The target was the probable chemoreceptor glutamine deamidase CheD from unclassified Candidatus Altiarchaeales, possibly just one domain of it.

Target sequence: MPKKITIGMAEFRIVHNPCILEILGLGSCIAICLYDRKNRIAAMAHSMLPDSRNSAPGINPLRFVDKTVDAMLSSMNALGCKNRDIRAKICGGAEIFHNVPKLSDIGRQNIKAVRKKLRSKGIKIIAEDVGGSEGRSIWFDTETGDVVISKIHKPTITI

Starting nanobody, numbered sequentially along the chain: QVQLQESGGGLVQAGGSLRLSCKASGITFSFAIVTWYRQAPGKERELVALITMFGDIHTVDSVKGRFTISRDNVQNTVYLEMNNLKPEDTAVYYCNAYDYDTSKSYWGQGTQVTVSS

Co-folded model of the target and the binder:
Amino acid sequence: MPKKITIGMAEFRIVHNPCILEILGLGSCIAICLYDRKNRIAAMAHSMLPDSRNSAPGINPLRFVDKTVDAMLSSMNALGCKNRDIRAKICGGAEIFHNVPKLSDIGRQNIKAVRKKLRSKGIKIIAEDVGGSEGRSIWFDTETGDVVISKIHKPTITI
Amino acid sequence: QVQLQESGGGLVQAGGSLRLSCKASGITFSFAIVTWYRQAPGKERELVALITMFGDIHTVDSVKGRFTISRDNVQNTVYLEMNNLKPEDTAVYYCNAYDYDTSKSYWGQGTQVTVSS
């Protein structure tokens, strides 16, 4: 039985397989799943906001996509992973807050930010399930690399 | 001004134990990835152990079961407990901290560990 770890907001975990990494109730936040098959190292993060450049100091930096990707890669690189060998899958970024002007575009901004950041680091995104208006729960199987996605009232999918 | 101070190195007989400490000022280890590296003469610096703020621990196979990394966030200190030491563990041991807030790495100056037969 593989170990299962639930990942909270502003958290990332880095593991050797086998492990199941899960995020429950993903709305406008973005899940970032990184996998190095050669080294058998995987990481998953639950990030909330697109960019730290205009943020106040003293806040958990892993709330922000840019800081989260940097931290995940620093850990994986220290363990011997090379960026060209890392593959990414991303999930989330739903538009949940239609009627709250300050929050209405956060999901789309998170999607844009994670694509930009991963591209800038030379990390290939090989699958996505992003956007829409529905929350997700996801399970990242670090042995197979599969990401299973559940949306309310819909069949599960695997990417 | 960020500073990392390693301590606890020294000369020890094979089979012995040491505890290395890495104490930080200017950053908090509660928002950092902390890694112990070592470098033997004429060799490249190599990873020994890593601990994340969330308690993920990774240890290189050559020291697995003998070395344990841990952290004390109250003292802002990370430890490397080294047991059953062997002559091949002889090296300068370095503490590295990757600070999540600045996205920068900081290095200590190193502490010598010498294991004699």

Every structure and every effect on binding described here came from computation, not experiment.

The first variant combined D56H and Y98W, and was predicted to weaken binding severely. In the binder's CDR2, D56 had formed a salt bridge with target R13 and a hydrogen bond to the backbone of target I14. In CDR3, Y98 had rested against the target helix carrying D70, A71 and S74. The variant had no reliable bound pose. Histidine lacks aspartate's negative charge and tryptophan needs more room than tyrosine, so either could have been responsible.

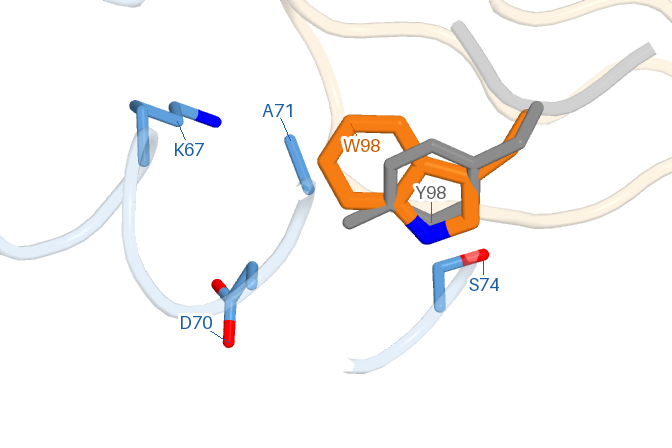
Y98W beside target K67, D70, A71 and S74, with the old side chain in gray, the new one in orange and target residues in blue. Throughout, dashed lines are the polar contacts of just the one model drawn; the text goes by what most predictions agree on, which may be fewer bonds.

The Y98G and S103E form of the binder was modelled to grip the target far less tightly, and could not be placed with confidence. Glycine removed the ring that had covered the helix. Binder S103, also in CDR3, had hydrogen-bonded to target D70, and glutamate may have brought a repelling charge toward that same carboxylate.

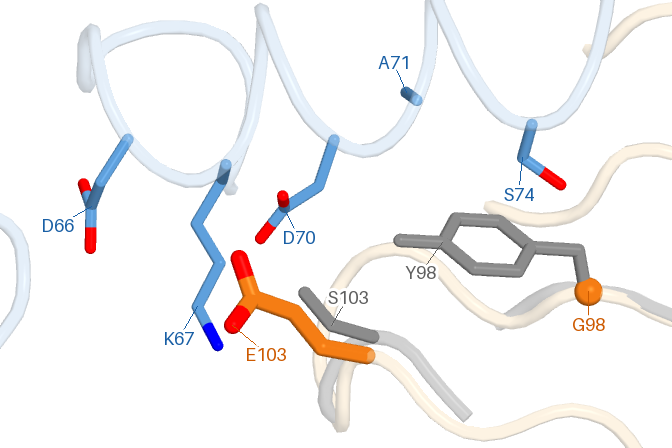
S103E and Y98G, laid onto the earlier design's pose, with target K67, D70, A71 and S74.

When F31H and F54Y were introduced, the computed complex was much weaker. In CDR1, F31 had leaned on target loop residue N60, whereas histidine only grazed target G58 and P61. In CDR2, F54 had reached target E11, F12 and R13 on a strand, as well as L62. Tyrosine kept E11 and R13 and added a hydrogen bond to the backbone of target A10, but lost the two hydrophobic partners. The new bond apparently could not rescue the pair.

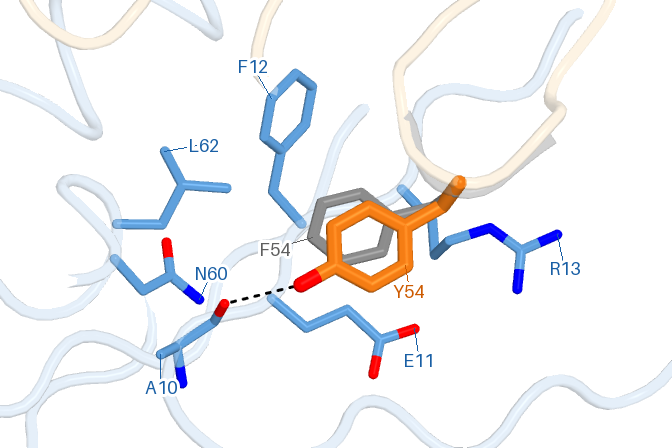
F54Y with target A10, E11, F12, R13 and L62.

Pairing M53L with Y98R was computed to be unfavorable for binding. In CDR2, leucine settled against target L62, which methionine had only brushed. Arginine at binder position 98, however, lost target D70 and A71 and scarcely reached S74. It formed no salt bridge with D70 despite the opposite charges, suggesting that this stretch of helix was better served by a flat ring.

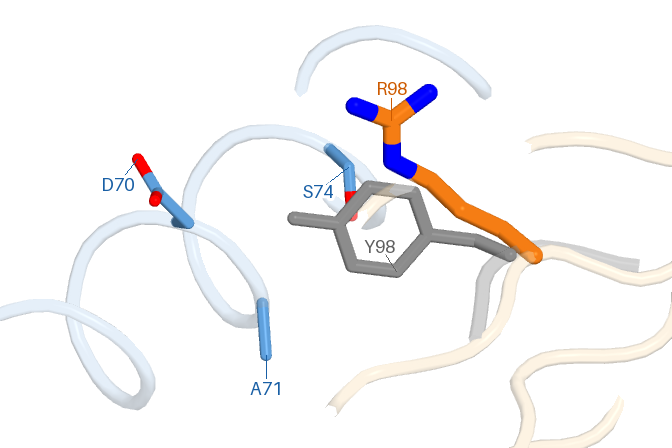
Y98R with target D70, A71 and S74.

H58F together with Y98F was expected to improve binding. In CDR2, H58 had hydrogen-bonded to target H16 and the backbone of target I14. Phenylalanine gave up both bonds but still lay against target I14, V15, H16 and L79, a largely hydrophobic patch that plausibly suited a nonpolar ring. Binder F98 kept all of tyrosine's helix contacts without the hydroxyl, and binder S103 now also nestled against target D70. Neither swap could be credited alone, and both were carried forward in the best design so far.

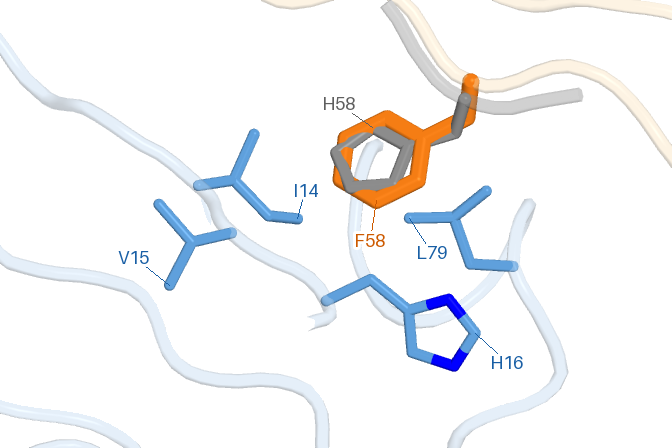
H58F with target I14, V15, H16 and L79.

What F54L and F58I did in the model, basically, was reduce binding. Leucine at binder position 54 held on to target E11 and R13 but not F12 or L62. Isoleucine at 58 kept target I14 and L79 while losing V15 and H16, and binder L50 came away from L79. Both replacements were hydrophobic, so shape and reach probably mattered more than greasiness alone.

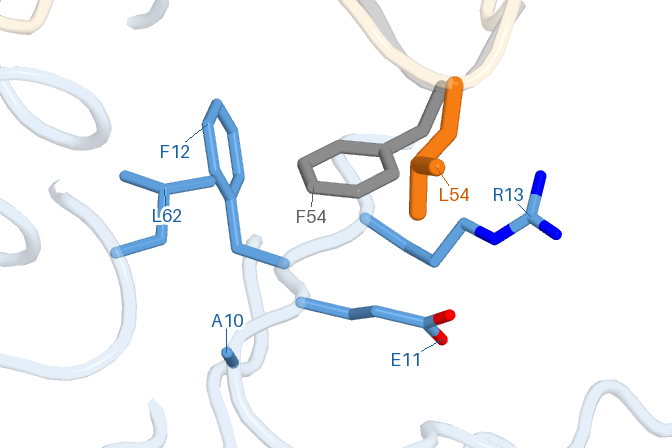
F54L with target E11, F12, R13 and L62.

D56L with F98I sharply weakened predicted binding and left no dependable pose. Leucine is close to aspartate in size, but can neither pair with target R13 nor hydrogen-bond to the I14 backbone. Isoleucine, meanwhile, put a branched side chain where a flat ring had met the target helix.

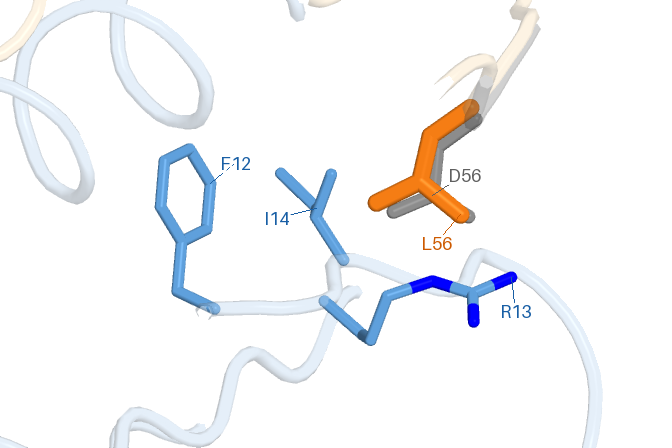
D56L, laid onto the earlier design's pose, with target F12, R13 and I14.

The binder carrying D56Q and Y100W was predicted to hold the target far more loosely, and its placement was uncertain. Glutamine can still make hydrogen bonds, but has no charge to offer target R13. In CDR3, Y100 had sat among target F12, P61, L62 and A71, a hydrophobic site that tryptophan may have overfilled.

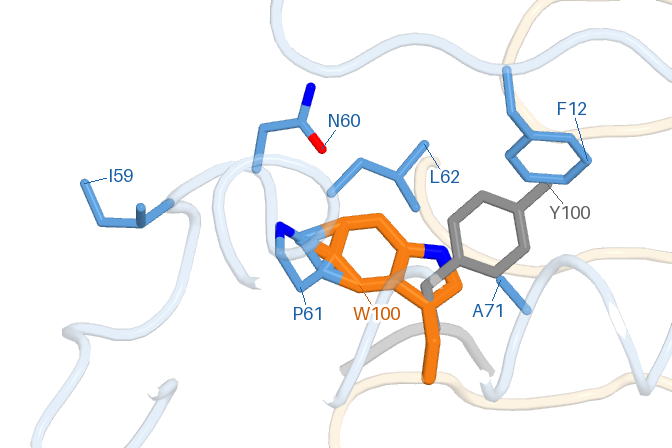
Y100W with target F12, P61, L62 and A71.

With F58K and F98Y in place, the modelled complex was far weaker and had no trustworthy pose. Tyrosine at binder position 98 had been tolerated in the starting design, which made lysine the likelier cause. It would have brought a charge to the patch around target I14, V15 and L79, with no acidic residue among the ring's former partners.

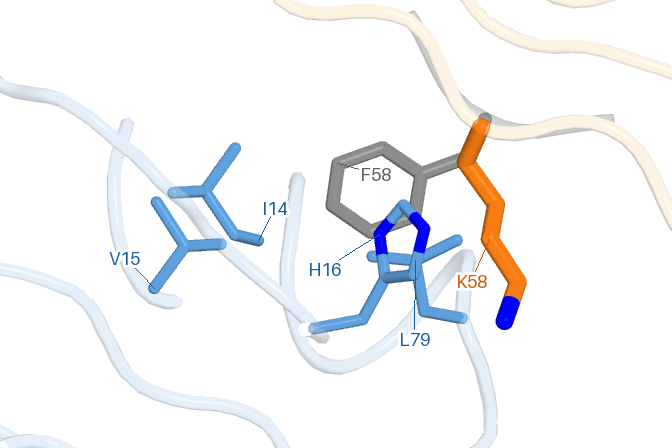
F58K with target I14, V15, H16 and L79.

D56E plus T102N was strongly unfavorable for predicted binding. Binder E56 preserved both the salt bridge to target R13 and the hydrogen bond to the I14 backbone, but no longer packed against I14, and binder F54 lost target F12. Position 102 in CDR3 made only glancing contact with target K67 before and after. Glutamate's extra methylene may have nudged CDR2 out of place, though these modest changes did not fully explain so large a drop.

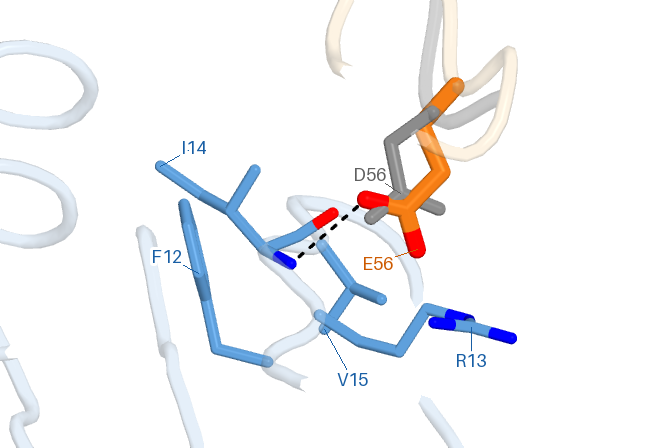
D56E with target F12, R13, I14 and V15.

D56M and F58L were expected to weaken binding greatly, and no convincing bound arrangement emerged. Both swaps altered the part of CDR2 facing target I14. Methionine could not reproduce aspartate's salt bridge or backbone hydrogen bond, and leucine offered less surface than phenylalanine to the neighboring patch.

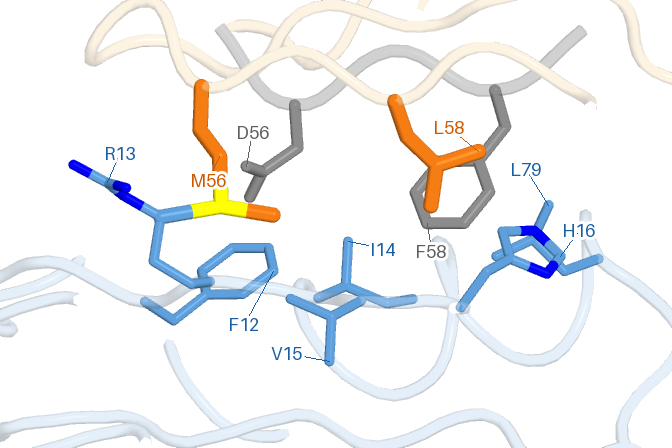
F58L and D56M with target R13, I14, V15, H16 and L79.

The effect of L50F and M53F, both in CDR2, was a steep fall in computed binding. Binder L50 had touched only target L79, and phenylalanine added target I14 and A78. At the same time, binder F58 lost target I14 and V15, as though the new ring had crowded it aside. Binder F53 found no lasting partner, where methionine had at least skimmed target L62. A bigger side chain could evidently gain contacts while a neighbor lost them.

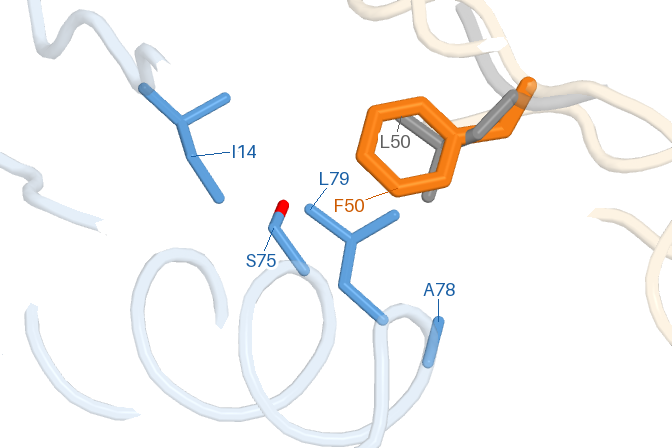
L50F with target I14, S75, A78 and L79.

F31A combined with F54M weakened binding in the prediction. In the best design so far, binder F31 lay against target N60 and P61, and alanine kept no stable contact, presumably being too short. Methionine at binder position 54 retained target E11 and R13 but lost F12 and L62, although binder M53 moved onto L62. The cost could not be divided between the two swaps.

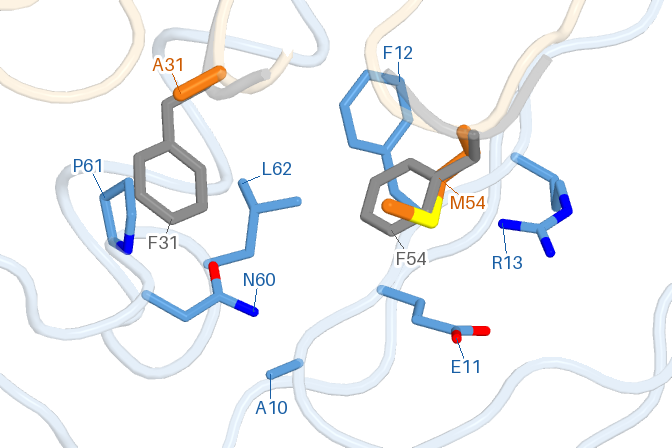
F54M and F31A with target E11, F12, R13, N60, P61 and L62.

The F54N and Y100M form was modelled to grip the target more tightly. Binder N54 touched only target R13, and M100 kept target P61, L62 and A71 while giving up F12. Elsewhere, binder F31 gained target I59, binder M53 settled onto L62, and binder I33 left target S75. Replacing two rings with slimmer side chains may have let the loops reseat, although the contacts did not clearly account for the gain. The broad contacts of F54 had proved dispensable, at least alongside M100. Both swaps were kept, making this the best design so far.

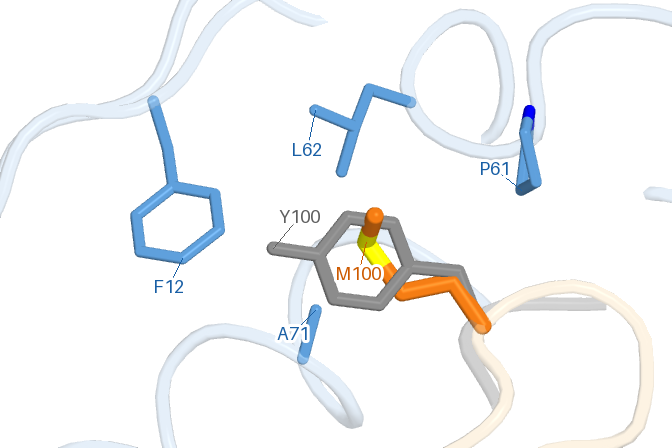
Y100M with target F12, P61, L62 and A71.

Once N54E and D56F were introduced, the predicted complex was much weaker, with no credible pose. Phenylalanine removed the binder's charged link to target R13 and its hydrogen bond to the I14 backbone. An acid two positions earlier apparently could not substitute, perhaps because it would also have been near target E11.

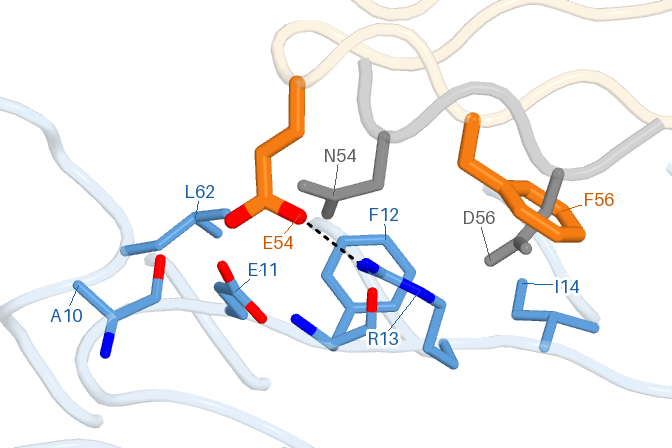
D56F and N54E with target E11, F12, R13 and I14.

F58S with S103E was computed to be highly unfavorable for binding. Binder F58 by then rested on target H16 and L79. Serine still touched both and hydrogen-bonded to H16, but presumably buried much less surface. Binder E103 gained a salt bridge with target K67, yet lost serine's hydrogen bond to target D70 and put its own negative charge close to that aspartate. Binder L47, in the framework, also picked up target A78. The new contacts seemed not to offset the missing ring and the repulsion.

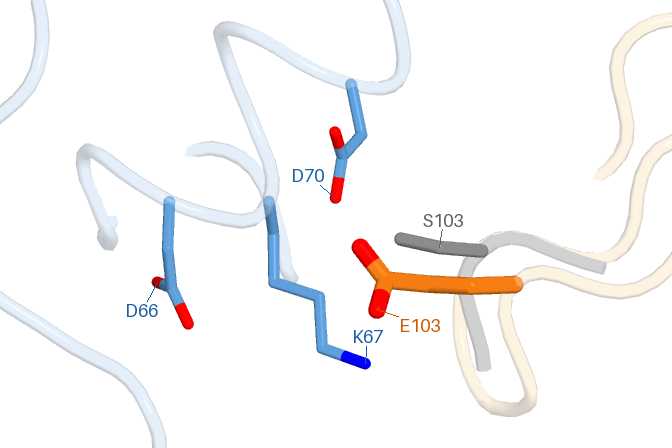
S103E with target D66, K67 and D70.

D56L and F98G were expected to weaken binding drastically, and the binder again had no well-defined position. The pair removed both the polar attachment to target R13 and I14 and the ring covering target D70, A71 and S74, so two separate footholds were probably lost at once.

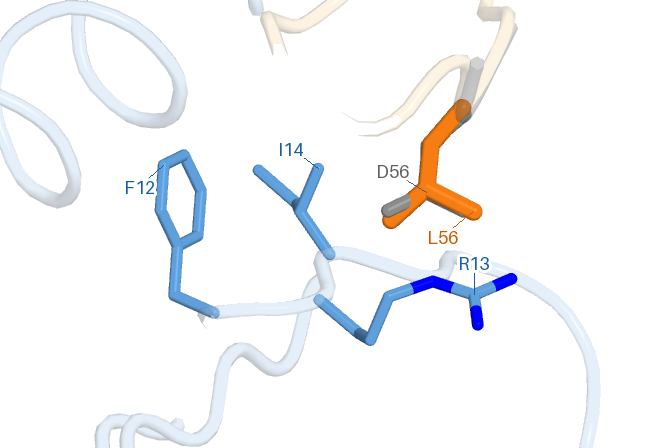
D56L, laid onto the earlier design's pose, with target F12, R13 and I14.

The best design overall carried F54N, H58F, Y98F and Y100M. Its predicted binding was far better than that of the starting nanobody, and its interface was modelled with confidence.

Final sequence: QVQLQESGGGLVQAGGSLRLSCKASGITFSFAIVTWYRQAPGKERELVALITMNGDIFTVDSVKGRFTISRDNVQNTVYLEMNNLKPEDTAVYYCNAFDMDTSKSYWGQGTQVTVSS

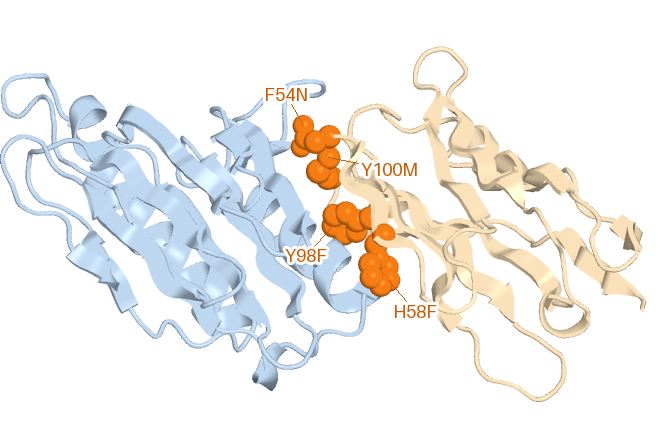
The whole final complex, with the target in pale blue, the binder in pale orange and side chains that differ from the start as orange spheres.

For this target, the predictions favored a short acidic side chain at binder position 56, pairing with target R13 and hydrogen-bonding to the I14 backbone. Every variant that replaced this aspartate fared much worse, and only the glutamate variant kept a reliable pose, though each also carried a second swap. Around that anchor, the models preferred phenylalanine at binder position 58 against target H16 and L79, and phenylalanine at 98 across target D70, A71 and S74. Methionine at 100, meeting target P61, L62 and A71, did well together with a small, polar asparagine at 54 beside R13.

The favored design also kept binder F31 along the target's G58 to P61 stretch, I33 on target F12 and A71, L47 and L50 on target L79, and M53 on target L62. In CDR3, the backbone of D101 hydrogen-bonded to target K67, and the small, neutral S103 to target D70. With the caution that swaps always came in pairs, the predictions argued against shrinking or charging the rings at 58 and 98, replacing F31 with alanine or histidine, adding bulk at 50, 53, 98 or 100, and placing an acid at 103 next to target D70.